# Editing an antibody against a Pantoea XRE family transcriptional regulator

Target sequence (residues cited without a prefix): MDEHESVGRFLASLLAEYDMSVDKFCRRSGLREHEVRLILRDVMTVTPALAEKLGRVLYSPGFWLVRQAMSELRKLSHDS

Starting Fv (heavy chain H:, light chain L:, each numbered sequentially): VH: QVQLQQSGAELVRPGTSVKVSCKASGYTDTDLFMQWIKQRPGQGLEWIGVIAPGFGLVDYNANFKGKATLTADKSSSIVYMQLSSLTSDDSAVYFCARKGGGRIIAFGYWGQGTTLTVSS VL: DVVMTQTPLSLPVSLGDQASISCSSSQSLLDDDGESNLHWYLQKPGQSPKLLIYKASNRFSGVPDRFSGSGSGTYFTLKISRVEAEDLGVYFCSQRDFFPPTFGGGTKLEIK

Backbone model:
């Protein structure tokens, strides 16, 4: 119930919608490949610095911070 | 076969709101990302925004923030666009659209269009 | 925003003529695979737009081979080898590689 709303799953769906490779996303965002892959695996929390880079390509930094916060709130609701 | 069916034409007064719908059918296998596009004569085509109900995603062209609101029925393939504080500039044909099948990112599927006329 | 510029605005033709429509983009649309993310649509009178060409030169399903697209980077051309009555309407170029998606202003193909 929570996997489709994770930041990682969300990023993966956006990459598929735009047919964008991880390599292309890295070039446009300034993120390193390992950072993107950790985000895709939901291992790396989206910080303001990461959100700024994500927002260069897709949506805005604020959008990504909201997605991260919603993901954390859903985890708290699910685990509790 | 993929089909996008939109609600019928609207004739409304300035200052009111209108809500139009787009129903997707025949689609399998991929998350729904529905695009909305405005066409006024002489102004061409203008992208309004996108909704992906499965992810709670809604995003807008800056020109339509505050004007358009995209929503969806979570259990269905029906999406809605509400236009608020209507003026004559909102008179246009509005289309929903989706990318083509496979890796085709161009808009391969279009609804039939909904004509909105705002008159005083 | 990526600005898409089409020429001409209107293109009067006789049936059977060759027609050529140009589109330029304010940013390169060239992708990693060597193809360019430029798309062409036809909107016939009273209808919704329909996809003709994707990624500059690939015909969408059901599109006759008299339509051909060419170009790369920032400059693109759509050619119709022999115009038929069903080809009349407005042609739009478009990109959605950069957010937001944008369209050219359109080229009206009409009988002179």
């Amino acid at each position: 119930m929570d996997e489709h709303e994770s930041v990682g799953r969300f990023l993966a769906s956006l990459l598929a919608e735009y047919d964008m490779s991880v390599d292309k996303f890295c070039r446009r965002s300034g993120l390193r490949e390992h950072e993107v892959r950790l985000i895709l695996r939901d291992v790396m929390t989206v910080t303001p610095a990461l959100a700024e880079k994500l927002g260069r390509v897709l949506y805005s930094p604020g959008f990504w911070l909201v997605r991260q916060a919603m993901s954390e709130l859903r985890k708290l609701s699910h685990d509790s | 076969q993929v089909q996008l069916q939109q609600s019928g034409a609207e004739l409304v007064r300035p200052g009111t709101s209108v809500k139009v719908s787009c129903k997707a059918s025949g689609y399998t296998d991929t998350d729904l990302f529905m695009q909305w596009i405005k066409q006024r004569p002489g102004q061409g085509l203008e992208w309004i925004g996108v909704i992906a109900p499965g992810f709670g995603l809604v995003d807008y062209n800056a020109n339509f923030k505050g004007k358009a609101t995209l929503t969806a029925d979570k259990s269905s393939s029906i999406v809605y666009m509400q236009l608020s504080s209507l003026t004559s500039d909102d008179s246009a044909v509005y289309f929903c659209a989706r990318k083509g099948g496979g890796r085709i990112i161009a808009f391969g599927y279009w609804g039939q269009g909904t004509t909105l006329t705002v008159s005083s | 925003d990526v600005v898409m510029t089409q020429t001409p605005l209107s293109l009067p033709v006789s049936l059977g003529d060759q027609a050529s429509i140009s589109c330029s983009s304010s940013q390169s649309l060239l992708d990693d695979d060597g193809e360019s993310n430029l798309h062409w649509y036809l909107q016939k009178p009273g209808q919704s737009p329909k996809l003709l060409i994707y990624k500059a030169s690939n015909r969408f399903s059901g599109v006759p081979d008299r339509f051909s697209g060419s170009g790369s980077g920032t400059y693109f051309t759509l050619k119709i080898s022999r115009v038929e009555a069903e080809d009349l309407g407005v042609y739009f170029c478009s990109q959605r590689d950069f957010f937001p998606p944008t369209f050219g202003g359109g080229t009206k193909l009409e009988i002179k």

All structures and binding effects described here were computed, not measured.

## Mutant 1: H:D59S and L:K55H

The binding outlook for H:D59S with L:K55H was likely negative. In CDR-H2, serine packed against Tyr59 as aspartate had. In CDR-L2, histidine lost lysine's faint contact with Asp19, so removing positive charge near that carboxylate may have hurt. The starting Fv remained the working design.

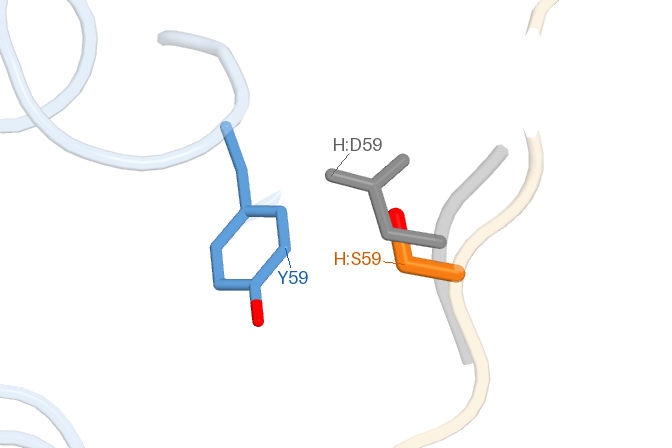
H:D59S beside Tyr59, with the old side chain gray, the new one orange and target residues blue. The close-ups each come from a single predicted structure, whose polar contacts are dashed; the text goes by what most predictions agree on, which may be fewer bonds.

## Mutant 2: H:L57W and L:F98D

The H:L57W, L:F98D mutant was expected to bind on par with the working design. Tryptophan kept leucine's contacts with Phe10 and Tyr59 and added Phe63, while L:Asp98 gave up phenylalanine's packing on Arg28. Gain and loss may have cancelled, and neither edit was kept.

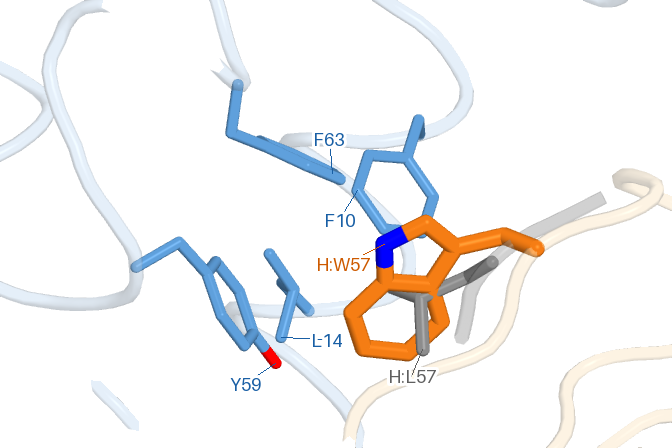
H:L57W with Phe10, Leu14, Tyr59 and Phe63.

## Mutant 3: H:F55L and L:F98Q

Following H:F55L and L:F98Q, the modelled complex was about equally stable. Leucine still covered Phe10 and Ser13, exchanging His4 for Glu5. L:Gln98 lost the Arg28 contact, again suggesting that L:Phe98 was dispensable. The working design stood.

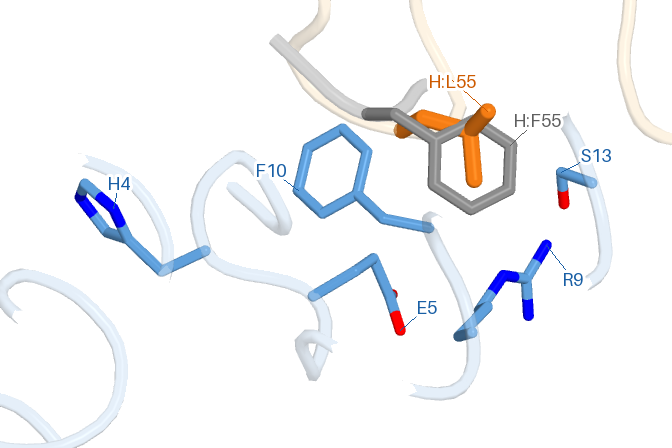
H:F55L with His4, Glu5, Phe10 and Ser13.

## Mutant 4: H:V50P and H:I105S

With H:V50P and H:I105S, predicted affinity rose. Proline, like valine, only grazed Tyr59. In CDR-H3, serine kept isoleucine's contact with Tyr18 but released Asp19, perhaps sparing that charge a greasy neighbor. H:Phe33 also reached Phe10. Both edits entered the working design, their contributions unseparated.

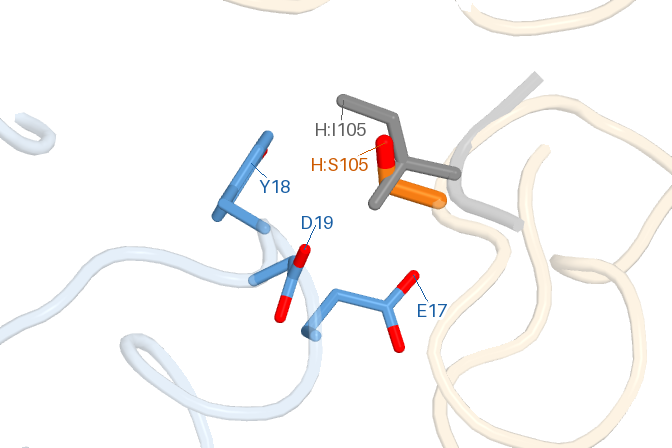
H:I105S with Glu17, Tyr18 and Asp19.

## Mutant 5: H:L57D and L:D97Q

The short version for H:L57D with L:D97Q was likely worse binding. Leucine had been resting on Phe10, Phe63 and Arg67, whereas aspartate, poorly suited to aromatic surroundings, only brushed Phe63. In CDR-L3, neutral glutamine forfeited salt bridges to Lys24 and Arg28 and a backbone hydrogen bond to Arg28. Either loss could explain the result, and both edits were dropped.

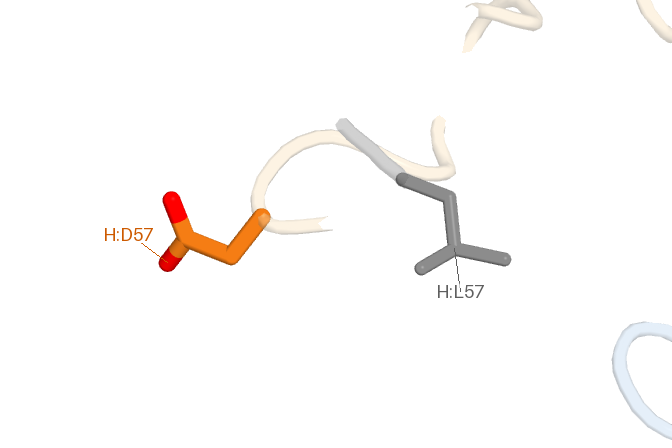
H:L57D, with the old binder laid onto the new pose and no target residue near enough to draw.

## Mutant 6: H:L57A and L:D32E

All told, the H:L57A, L:D32E mutant was predicted to bind more strongly. Alanine retained Phe10 and Phe63 while releasing Arg67. In CDR-L1, aspartate had paired with Arg27; the longer glutamate paired with Arg28 and lay against Lys24, Arg27 and Arg28. Extra reach into this basic patch plausibly helped, as might a new hydrogen bond from L:Asp33 to Ser21. Both edits were carried forward.

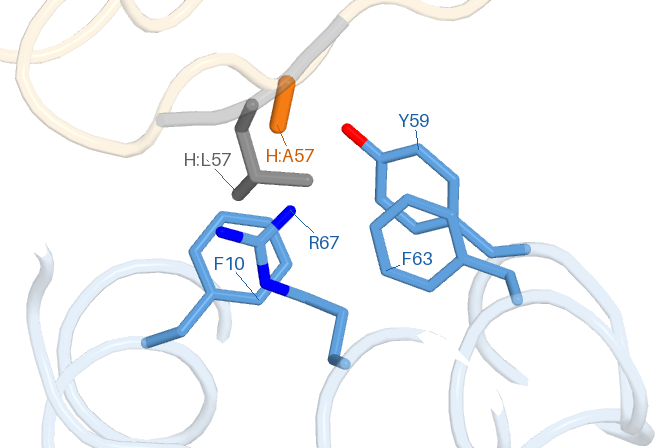
H:L57A with Phe10, Tyr59, Phe63 and Arg67.

## Mutant 7: H:R103Q and L:R96F

For H:R103Q with L:R96F, the binding outlook was likely very negative. H:Arg103 had formed a salt bridge with Asp19, and L:Arg96 with Glu17. Glutamine hardly met Asp19, and phenylalanine kept only the packing on Tyr18. Leaving two target carboxylates without their arginines was probably costly. Neither edit was retained.

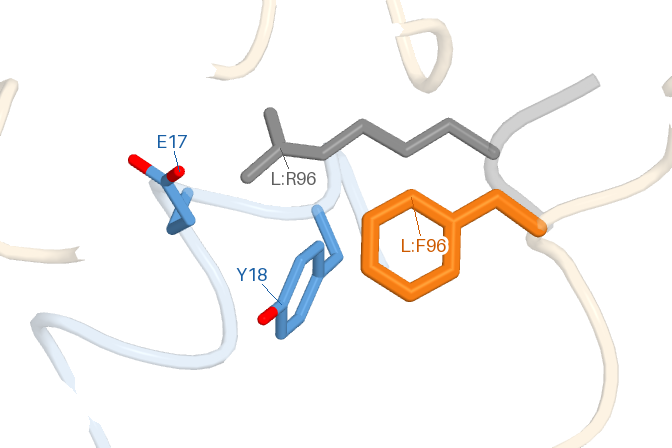
L:R96F with Glu17 and Tyr18.

## Mutant 8: H:R103G and L:D97G

The H:R103G, L:D97G mutant was expected to bind far more weakly than the working design. Lacking side chains, the glycines lost the salt bridges to Asp19 and to Lys24 and Arg28, respectively. Added loop flexibility may have compounded the loss. Both edits were discarded.

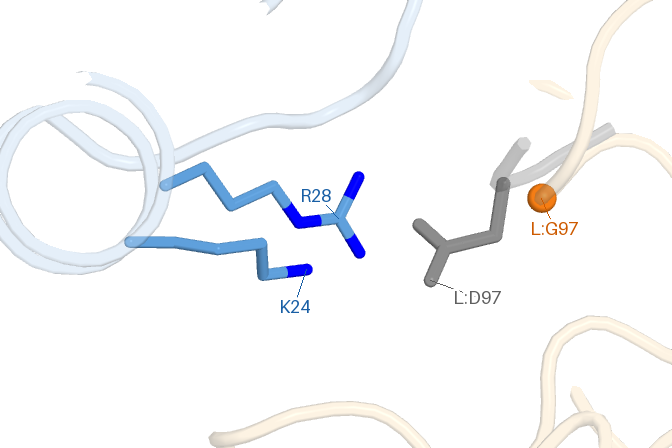
L:D97G with Lys24 and Arg28.

## Mutant 9: H:R103Y and L:D97K

Following H:R103Y and L:D97K, the modelled complex was much less stable. Tyrosine merely skimmed Ala16 and Asp19, so bulk apparently could not replace charge. Lysine, presumably repelled by aspartate's former partners Lys24 and Arg28, made no lasting contact. The working design was unchanged.

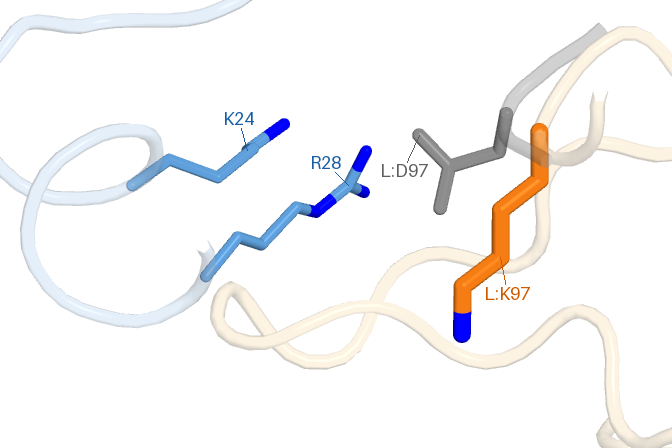
L:D97K with Lys24 and Arg28.

## Mutant 10: H:F55Y and L:D33N

With H:F55Y and L:D33N, predicted affinity stayed about level. Tyrosine preserved phenylalanine's contacts, added His4, and hydrogen-bonded to Ser13 and the Arg9 backbone. Asparagine removed a like-charge approach to Asp23 but lost the Ser21 bond, which L:Glu32 took up while losing its Arg28 salt bridge. These changes may have balanced, and neither edit was adopted.

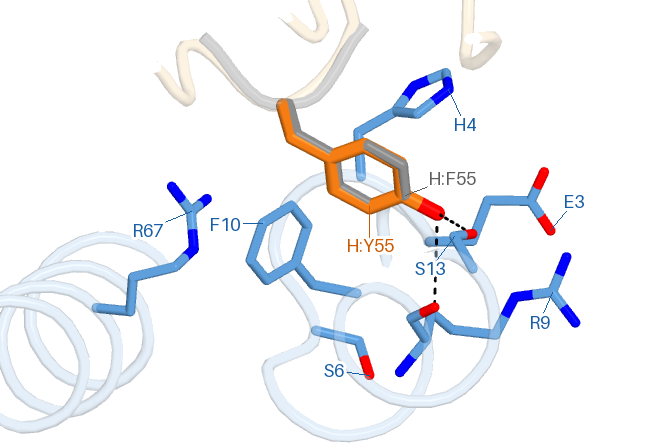
H:F55Y with His4, Arg9, Phe10, Ser13 and Arg67.

## Mutant 11: H:S105P and L:N37S

In short, H:S105P with L:N37S likely meant worse binding. Proline touched Asp19 as well as Tyr18, much as isoleucine had. L:Ser37, like asparagine, scarcely reached Lys24. L:Glu32 switched from Arg28 to Arg27, and L:Asp33 lost Ser21, so the cost may have been partly indirect. Both edits were set aside.

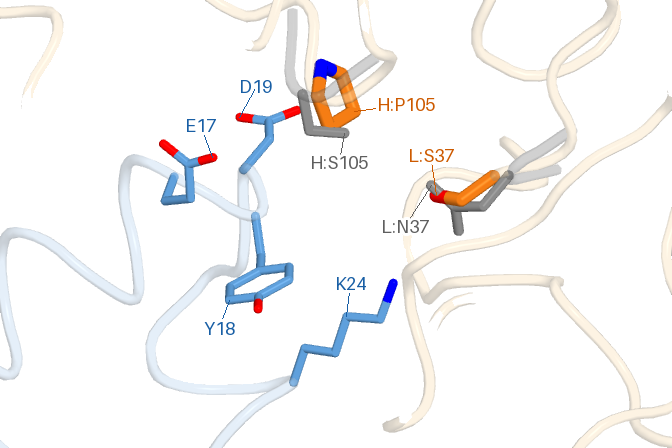
H:S105P and L:N37S with Glu17, Tyr18, Asp19 and Lys24.

## Mutant 12: H:L32Q and H:S105R

Overall, the H:L32Q, H:S105R mutant was predicted to bind more weakly. In CDR-H1, glutamine turned a marginal contact with Ser13 into a hydrogen bond. Arginine bonded to the backbones of Tyr18 and Asp19 but brought positive charge near Lys24, and CDR-L1 shifted as in mutant 11. Repulsion and rearrangement may have outweighed the new bonds. Neither edit was kept.

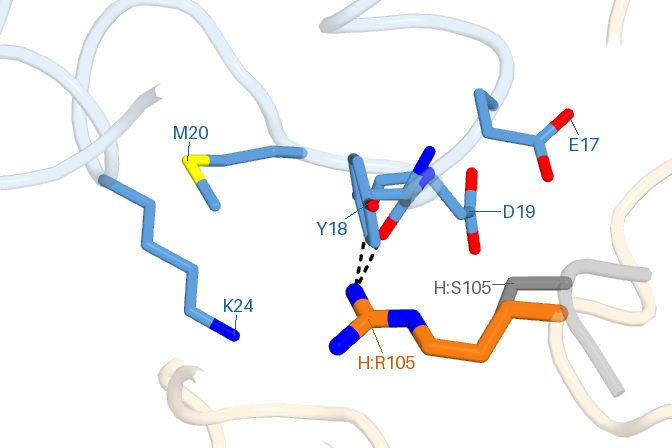
H:S105R with Tyr18, Asp19 and Lys24.

## Mutant 13: H:L32Y and H:I104V

The binding outlook for H:L32Y with H:I104V was likely positive. Tyrosine lost leucine's faint touch on Ser13, and neither isoleucine nor valine steadily engaged the target, so direct contacts did not explain the gain. CDR-H1 may have settled differently: H:Thr30 now hydrogen-bonded to His4, while H:Asp31 bonded to Ser13 and paired with Arg9. This became the working design.

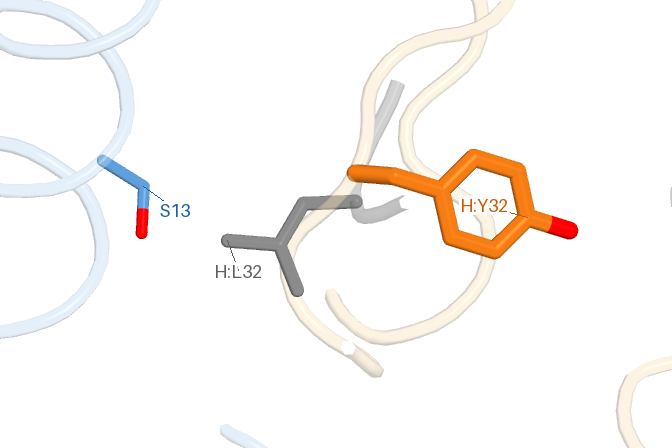
H:L32Y near Ser13.

## Mutant 14: H:F33Y and H:A57I

The H:F33Y, H:A57I mutant was expected to bind more weakly than the working design. Tyrosine kept Ser13, Leu14 and Glu17 and hydrogen-bonded to Ser13, but lost Phe10. Isoleucine added Tyr59 and Arg67 to alanine's contacts. However, H:Thr30 and H:Asp31 lost their hydrogen bonds to His4 and Ser13, suggesting that the added bulk displaced CDR-H1. Both edits were rejected.

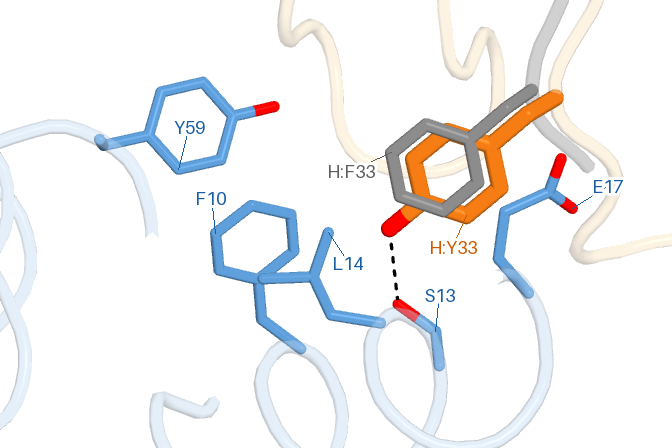
H:F33Y with Phe10, Ser13, Leu14 and Glu17.

## Mutant 15: H:F33Y and H:R103G

Following H:F33Y and H:R103G, the modelled complex was far less stable. Tyrosine again gained a Ser13 bond and lost Phe10, while CDR-H1 lost its His4 bonds and Arg9 salt bridge. Glycine gave up the Asp19 salt bridge. Every replacement of H:Arg103 accompanied a large predicted drop, which implicated it, although none was tested alone. Neither edit was carried forward.

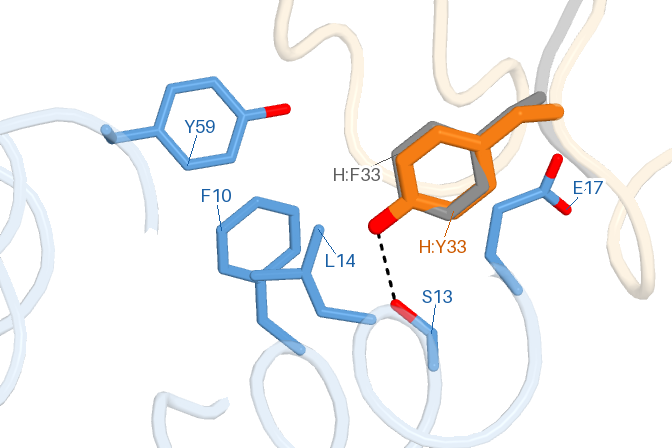
H:F33Y, here paired with H:R103G, beside Phe10, Ser13, Leu14 and Glu17.

## What the predictions favor

Mutant 13 was the best design, predicted to bind far better than the start, with a confidently modelled interface. It carried H:L32Y, H:V50P, H:L57A, H:I104V, H:I105S and L:D32E.

Final sequence: VH: QVQLQQSGAELVRPGTSVKVSCKASGYTDTDYFMQWIKQRPGQGLEWIGPIAPGFGAVDYNANFKGKATLTADKSSSIVYMQLSSLTSDDSAVYFCARKGGGRVSAFGYWGQGTTLTVSS VL: DVVMTQTPLSLPVSLGDQASISCSSSQSLLDEDGESNLHWYLQKPGQSPKLLIYKASNRFSGVPDRFSGSGSGTYFTLKISRVEAEDLGVYFCSQRDFFPPTFGGGTKLEIK

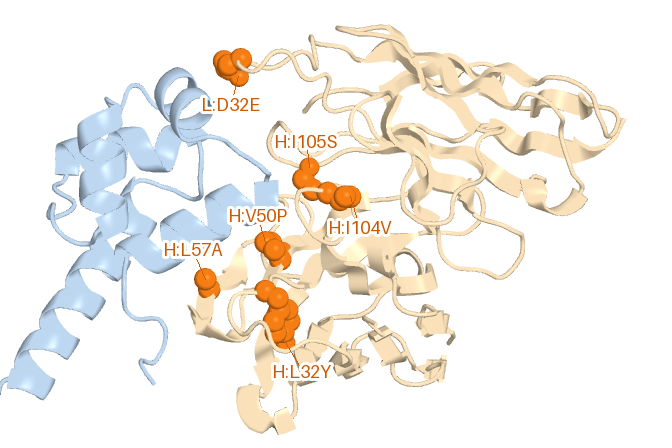
The final complex, with the target pale blue, the binder pale orange and side chains changed from the start as orange spheres.

The predictions favored complementary charge: H:Arg103 against Asp19, L:Arg96 against Glu17, and L:Asp31, L:Glu32 and L:Asp97 against the basic patch of Lys24, Arg27 and Arg28. H:Thr30 and H:Asp31 supplied polar partners for His4, Arg9 and Ser13.

Around Phe10, they favored H:Phe33, a hydrophobic or aromatic residue at H:55, and a nonpolar one at H:57, where alanine sufficed. Small, polar serine suited H:105 beside Tyr18, while L:98 appeared tolerant.

Because edits came in pairs, these preferences remained inferences. The predictions argued against removing either arginine, neutralizing or reversing L:Asp97, and placing aspartate at H:57, tyrosine at H:33, or proline or arginine at H:105.